Side-chain variants of a nanobody against an Acidilobus Alba-like protein

The starting design is a 115-residue nanobody that sits against a mostly helical face of a DNA/RNA-binding protein Alba-like domain-containing protein from Acidilobus. All structures and shifts in binding here are computed, not measured.

Target: MESRSRINVTSSSSAEDYALQAILEFNKGFKQVELYADSDDACKLVDVYLIMKQRMGEALRVVSADVGSSRPRGRNAGYLSIIIERLA

Starting design: QLQLVESGGGLVQAGGSMRLSCAASRNTFGYVMGWHRQAPGKQRELVAKILESVTLYADSVKGRFTISRDNTKNTVYLQMNSLKVEDTAVYYCAAEDVVTMAEYWGQGTQVTVSS

Predicted complex (target, then binder):
């Protein structure tokens, strides 16, 4: 099993469904999950994390959080990335 | 302690249908519920999982099997359609607590698909 799975958080699903999907990634055996969103969906990404924290409690740890630009030479298109892991 | 009891297994002809049930001794909110199977001489393999509104299936059963739950009965189901001889196995119900990662397993129920 790969050590990290990535979930792109977009307008296509609810924050609750993304959170459940992420929990299932841990159940499948991934050690870490990266939640990634463009800046337009950054608030939803935070909601996804908060739902996961509510469901998993102390079993969830933030490894890192990053913000940046996805377009090095164009107009700025921001992103937010949160890498989380499940503690035993 | 969470106890899981499977039922509904038995003998069925290829192409037929069967529904397995997994009764839990208490509410399973916050658990990933699932079905696994083990054929003679093979390792146990995932069949399906359910966490609230989200489901996951093994490729070998997609389109033929459906996992569902009835929270009022603390019961998870596996509807198996278009059964093949290759589906013959002992089917186990499993639960994993998303907070503690504690795993619970049923005793299994035999499903035999005859040609």
């Amino acid at each position: 099993m790969e050590s990290r799975s990535r979930i792109n958080v977009t307008s296509s699903s609810s924050a609750e469904d993304y959170a459940l999907q992420a929990i299932l990634e841990f159940n499948k055996g991934f050690k870490q999950v990266e939640l990634y969103a463009d800046s337009d969906d950054a608030c939803k990404l935070v909601d996804v994390y908060l739902i996961m924290k509510q469901r998993m409690g102390e079993a969830l740890r933030v490894v890192s959080a990053d913000v940046g630009s996805s377009r090095p030479r164009g107009r700025n298109a921001g992103y937010l990335s949160i890498i989380i892991e499940r503690l035993a | 302690q969470l106890q899981l009891v499977e039922s509904g297994g038995g003998l069925v002809q290829a192409g037929g249908s069967m529904r397995l049930s997994c009764a839990a001794s208490r509410n399973t909110f916050g658990y990933v519920m699932g079905w696994h199977r083990q054929a003679p001489g093979k390792q146990r393999e995932l069949v399906a999982k359910i966490l609230e509104s989200v489901t996951l299936y093994a490729d070998s059963v997609k389109g033929r099997f459906t996992i569902s739950r009835d929270n009022t009965k603390n019961t998870v189901y596996l509807q198996m359609n278009s059964l093949k001889v290759e589906d013959t196995a002992v089917y186990y119900c499993a639960a994993e607590d998303v907070v503690t990662m504690a795993e619970y397993w049923g005793q299994g129920t035999q499903v035999t698909v005859s040609s």

Numbering runs sequentially along each chain, not by an antibody scheme. Binder V32 in CDR1 and L51 and V54 in CDR2 cover a hydrophobic patch made of target L20, I23 and L24. Around it, binder K49 and E96 hydrogen bond to target N27, and binder E52 and E96 form salt bridges with target R55 and R86, respectively. CDR3 also reaches the target's C-terminus. Each trial alters the parent sequence, meaning the best design so far.

Trial 1 changes L to N at position 51 and E to L at position 96. Binder L51 rests on the hydrophobic patch, and E96 bonds to target N27 and R86. In this model, the pair appears to leave the binder far worse at binding. No reliable pose emerges. Putting an amide on a greasy surface and a hydrocarbon beside polar partners could each be costly.

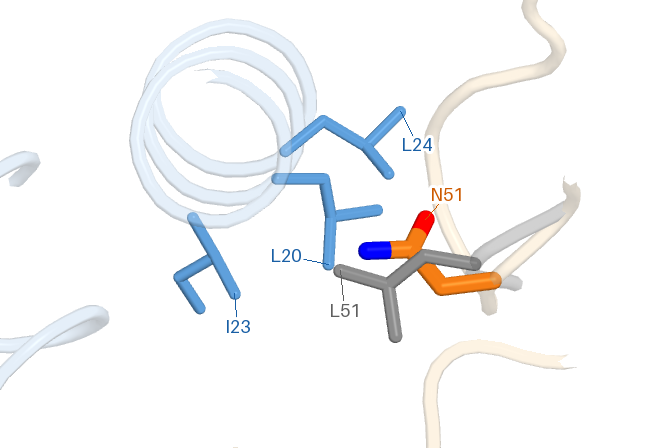
L to N at position 51, overlaid on the parent pose, with the old side chain gray, the new one orange and target L20, I23 and L24 blue. In every panel, a dashed line is a polar contact in that particular model; the text counts only contacts that most of the models share.

Trial 2 changes V to M at position 54 and V to Y at position 99. The first valine touches target L20 and L24, the second target M56. The predicted hold is much looser than that of the parent sequence. The binder's placement is uncertain, and either larger side chain may crowd the interface.

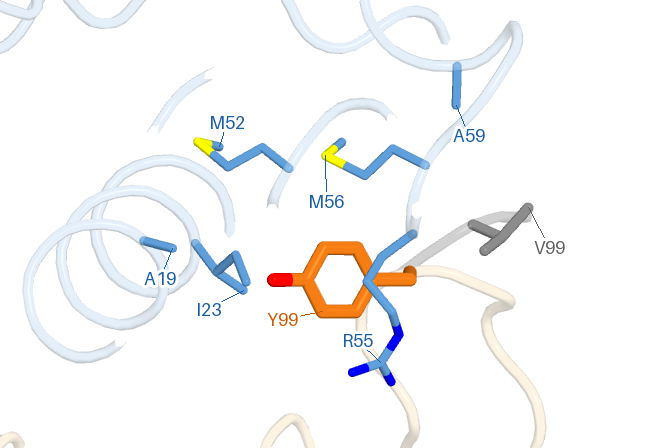
V to Y at position 99, near target I23, R55 and M56.

Trial 3 changes E to R at position 52. The glutamate lies against target L20 and pairs with R55, though it is also near the like charge of target E16. For predicted binding, the change is very harmful. There is no dependable pose, but this single change suggests that complementing R55 matters more than relieving repulsion from E16.

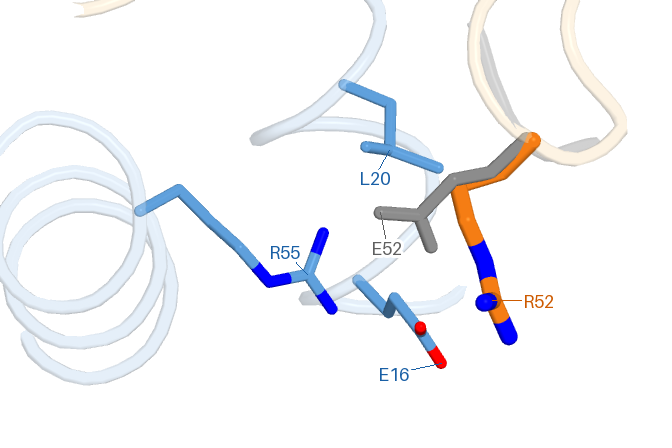
E to R at position 52, overlaid on the parent pose beside target E16, L20 and R55.

Trial 4 changes L to D at position 56, where the leucine leans on target K28. Computed binding goes up. The aspartate forms a salt bridge with that lysine, which probably suits its charged tip better than nonpolar contact does. D56 enters the parent sequence.

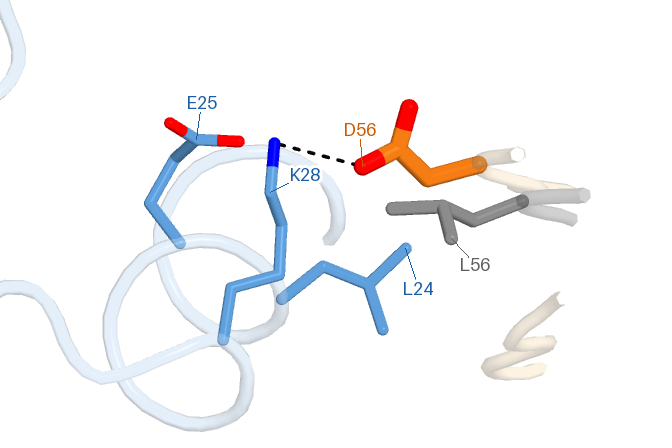
L to D at position 56, with target L24, E25 and K28.

Trial 5 changes E to A at position 52 and D to P at position 56. These acids pair with target R55 and K28, respectively. The modelled binder appears far worse at binding and has no settled placement. Neither replacement can form a salt bridge, and proline may also strain the backbone.

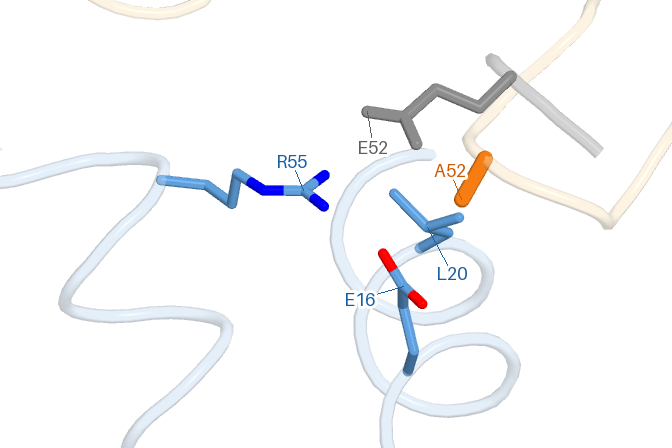
E to A at position 52, overlaid on the parent pose near target E16, L20 and R55.

Trial 6 changes V to L at position 32 and S to T at position 53. The valine contacts target L24 and N27, while the serine hydrogen bonds to target D17. Together the changes leave the predicted hold far looser. No trustworthy contacts are available to explain so large an effect from such conservative changes.

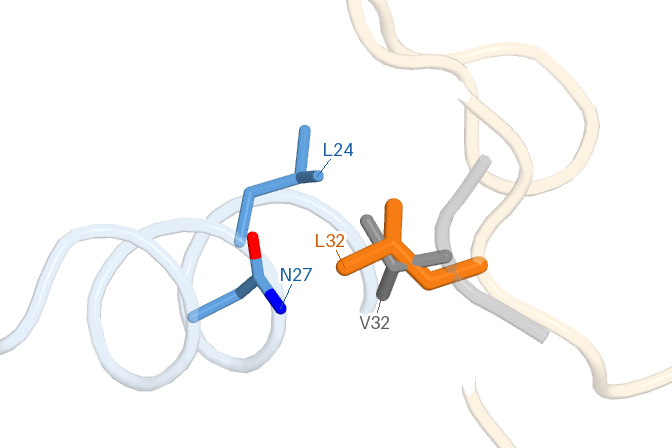
V to L at position 32, with target L24 and N27.

Trial 7 changes L to Q at position 51 and E to D at position 96. The leucine covers target L20, I23 and L24, and the glutamate links target N27 and R86. For modelled binding, the pair is severely harmful, and the pose is unresolved. Glutamine may be too polar for the patch, while aspartate keeps the charge but may lack the reach.

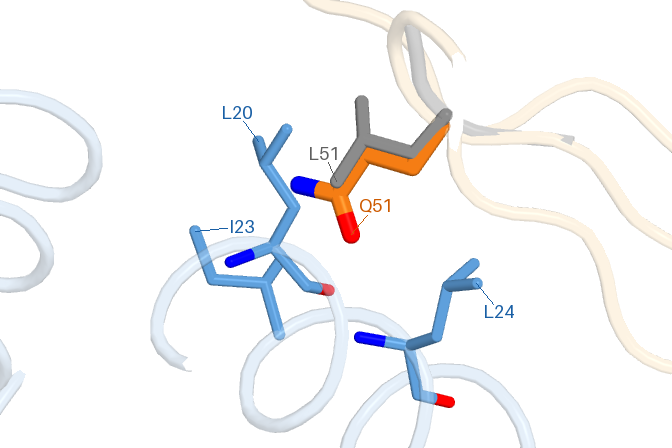
L to Q at position 51, overlaid on the parent pose against target L20, I23 and L24.

Trial 8 changes V to H at position 32 and E to L at position 52. The valine meets target L24 and N27, and the glutamate meets target L20 and R55. Predicted binding drops steeply, leaving no clear pose. Losing the salt bridge is a plausible cause, as is fitting a polar ring into the valine's space.

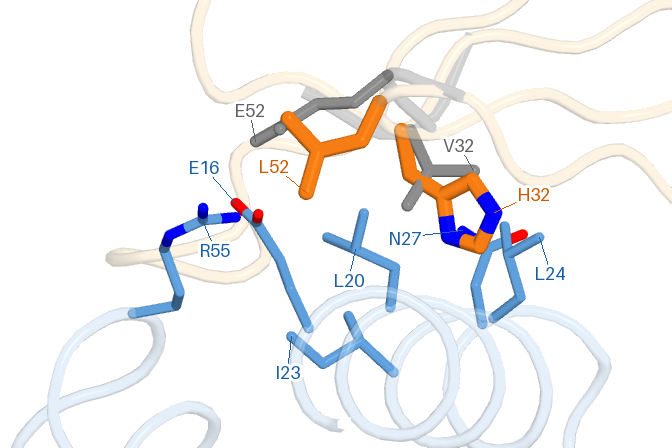
V to H at position 32 and E to L at position 52, overlaid on the parent pose by target L20, L24, N27 and R55.

Trial 9 changes V to K at position 54 and V to L at position 99. In the parent sequence, V54 touches target D17, L20 and L24, and V99 touches target M56. In this model, the variant looks much worse at binding. Its contacts cannot be assigned, though a charge beside the two target leucines could be unfavorable, as could extra bulk at position 99.

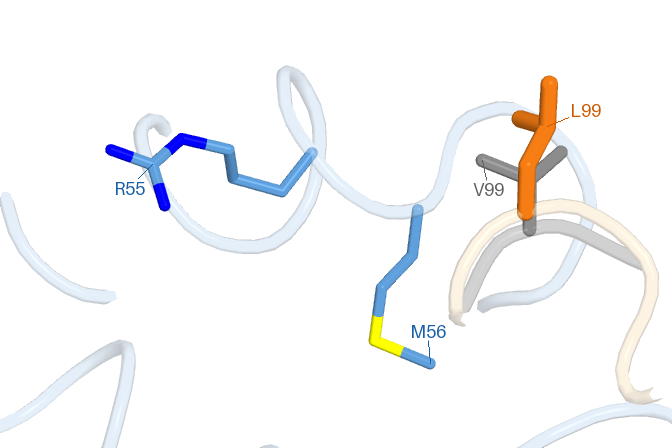
V to L at position 99, overlaid on the parent pose near target R55 and M56.

Trial 10 changes V to Y at position 98 and M to F at position 101. The valine touches target I23, and the methionine lies on target R86 and A88. The computed hold becomes tighter. The tyrosine keeps I23, extends to target R55 and M56, and hydrogen bonds to R55. The phenylalanine spans target R86, L87 and A88, while binder V99 loses its contact with M56. Broader packing probably helps, though neither ring can be credited alone. Both are carried forward.

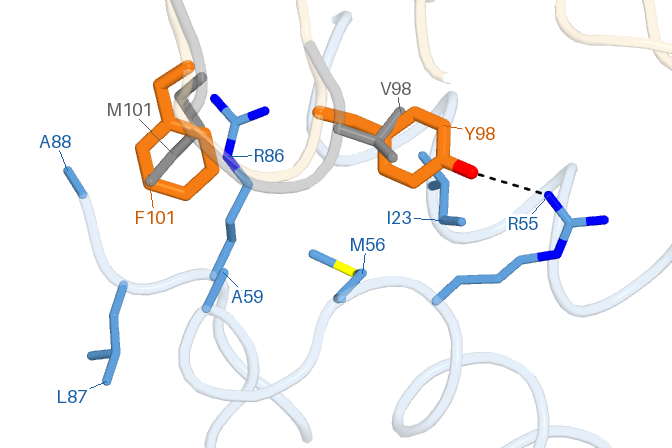
V to Y at position 98 and M to F at position 101, with target I23, R55, M56 and R86 to A88.

Trial 11 changes E to N at position 96 and F to Q at position 101. The glutamate bonds to target N27 and R86, and the ring covers target R86 to A88. The pair is strongly detrimental to predicted binding, and no credible pose results. The amides presumably give up both a salt bridge and nonpolar packing around R86.

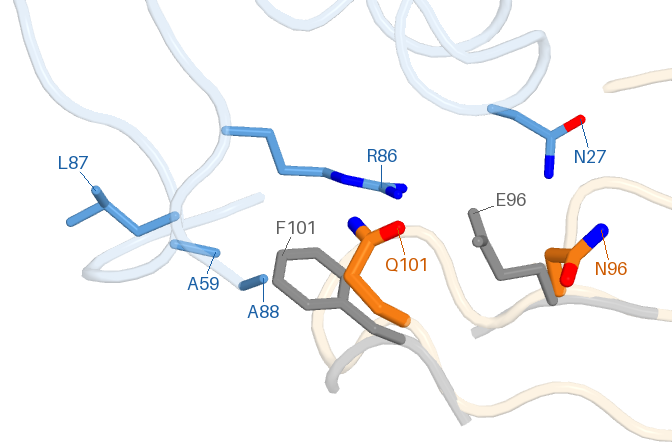
E to N at position 96 and F to Q at position 101, overlaid on the parent pose by target N27 and R86 to A88.

Trial 12 changes T to I at position 55 and F to Y at position 101. The threonine only grazes target L24, while the phenylalanine rests on target R86 to A88. Modelled binding stays about where it was. The isoleucine finds no lasting contact. The tyrosine keeps the packing and hydrogen bonds to target R86, including its backbone. Hydrogen bonds also appear from binder K49 to the target N27 backbone, and from the binder Y98 backbone to R86. These bonds may do little more than replace bonds to water. The parent sequence is retained.

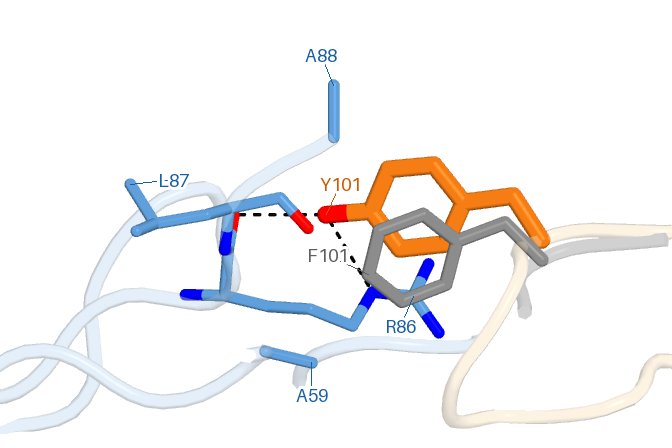
F to Y at position 101, with target A59, R86, L87 and A88.

Trial 13 changes S to L at position 53 and V to M at position 54. The serine bonds to target D17, and the valine now touches target D17, L20, Q21 and L24. In this model, the binder appears worse at binding. The leucine makes no stable contact and the methionine loses L20, although binder K49 gains a hydrogen bond to the target N27 backbone. Losing either the D17 bond or the L20 packing could explain the decline.

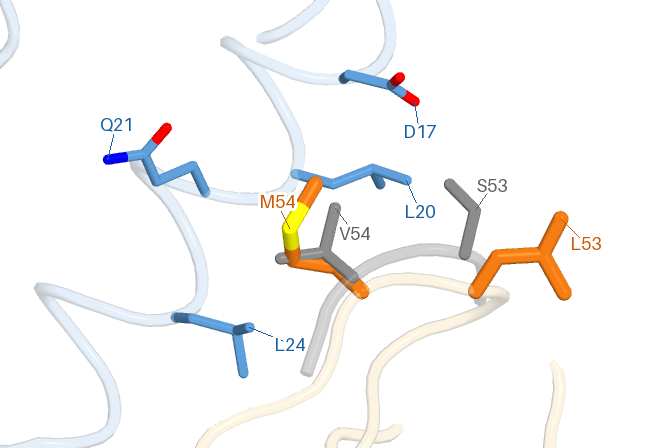
S to L at position 53 and V to M at position 54, with target D17, L20, Q21 and L24.

Trial 14 changes L to Y at position 51 and S to T at position 53. The leucine sits on the hydrophobic patch, and the serine bonds to target D17. The expected hold is far looser, with the pose in doubt. Tyrosine may be too bulky here, but threonine also features in trial 6 and may itself fit poorly.

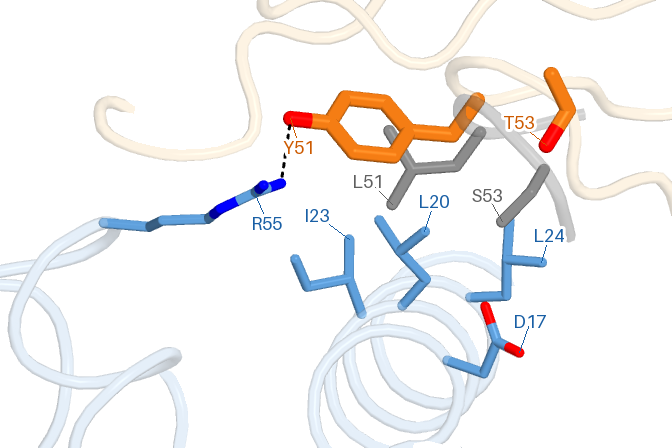
L to Y at position 51 and S to T at position 53, with target D17, L20, I23 and L24.

Trial 15 changes L to R at position 51 and Y to L at position 98. Binder L51 contacts target L20, I23 and L24, and Y98 contacts target I23, R55 and M56. For computed binding, the pair is very damaging. Without a reliable pose, the likely causes are a charge on the hydrophobic patch and the loss of the tyrosine's reach.

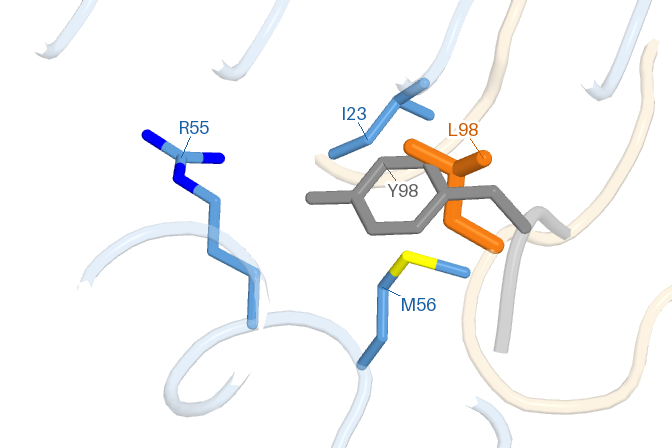
Y to L at position 98, overlaid on the parent pose beside target I23, R55 and M56.

Trial 16 changes S to H at position 53 and F to L at position 101. The serine bonds to target D17, and the phenylalanine covers target R86 to A88. Predicted binding rises. The histidine keeps the D17 bond, and the leucine keeps R86 and A88 but not L87. The binder Y98 backbone gains a hydrogen bond to R86, while binder V54 loses D17. These contacts do not clearly explain the gain. Both changes are kept.

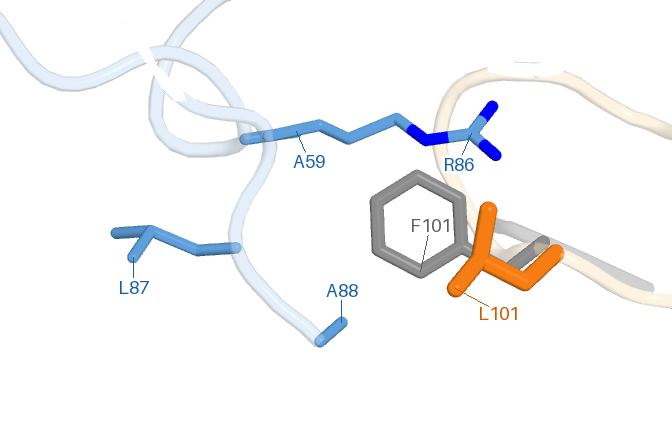
F to L at position 101, with target A59, R86, L87 and A88.

The best design overall comes from trial 16. It differs from the start by H53, D56, Y98 and L101, has a confidently modelled interface, and is predicted to bind far better.

Final design: QLQLVESGGGLVQAGGSMRLSCAASRNTFGYVMGWHRQAPGKQRELVAKILEHVTDYADSVKGRFTISRDNTKNTVYLQMNSLKVEDTAVYYCAAEDYVTLAEYWGQGTQVTVSS

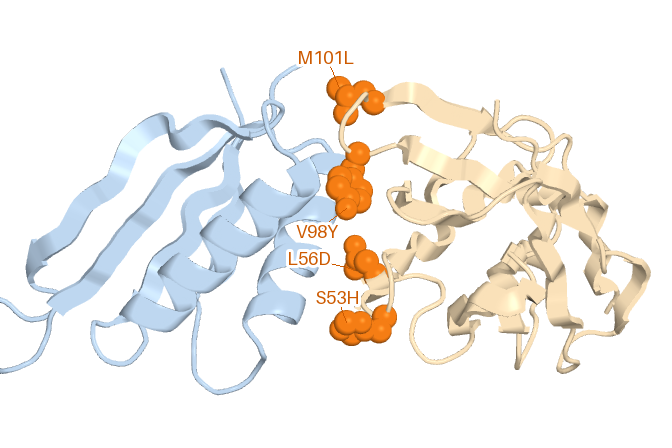
The final complex, with the target pale blue, the binder pale orange and the side chains that differ from the start as orange spheres.

Against this target, the predictions favor an aliphatic center ringed by matched polar groups. Binder V32, L51 and V54 cover target L20, I23 and L24. Acids at binder positions 52, 56 and 96 meet target R55, K28 and R86, and binder K49 and E96 hydrogen bond to target N27. The favored design also has histidine at position 53 bonding to target D17, tyrosine at 98 reaching target R55 and M56, and a hydrophobic side chain at 101, which need not be aromatic.

The predictions disfavor reversing the charge at binder position 52. They also argue against polar or bulky replacements at 51, larger residues at 32, 54 and 99, threonine or leucine at 53, and shortening or neutralizing E96. Only positions 52 and 56 are tested by single changes, so the other preferences are less certain.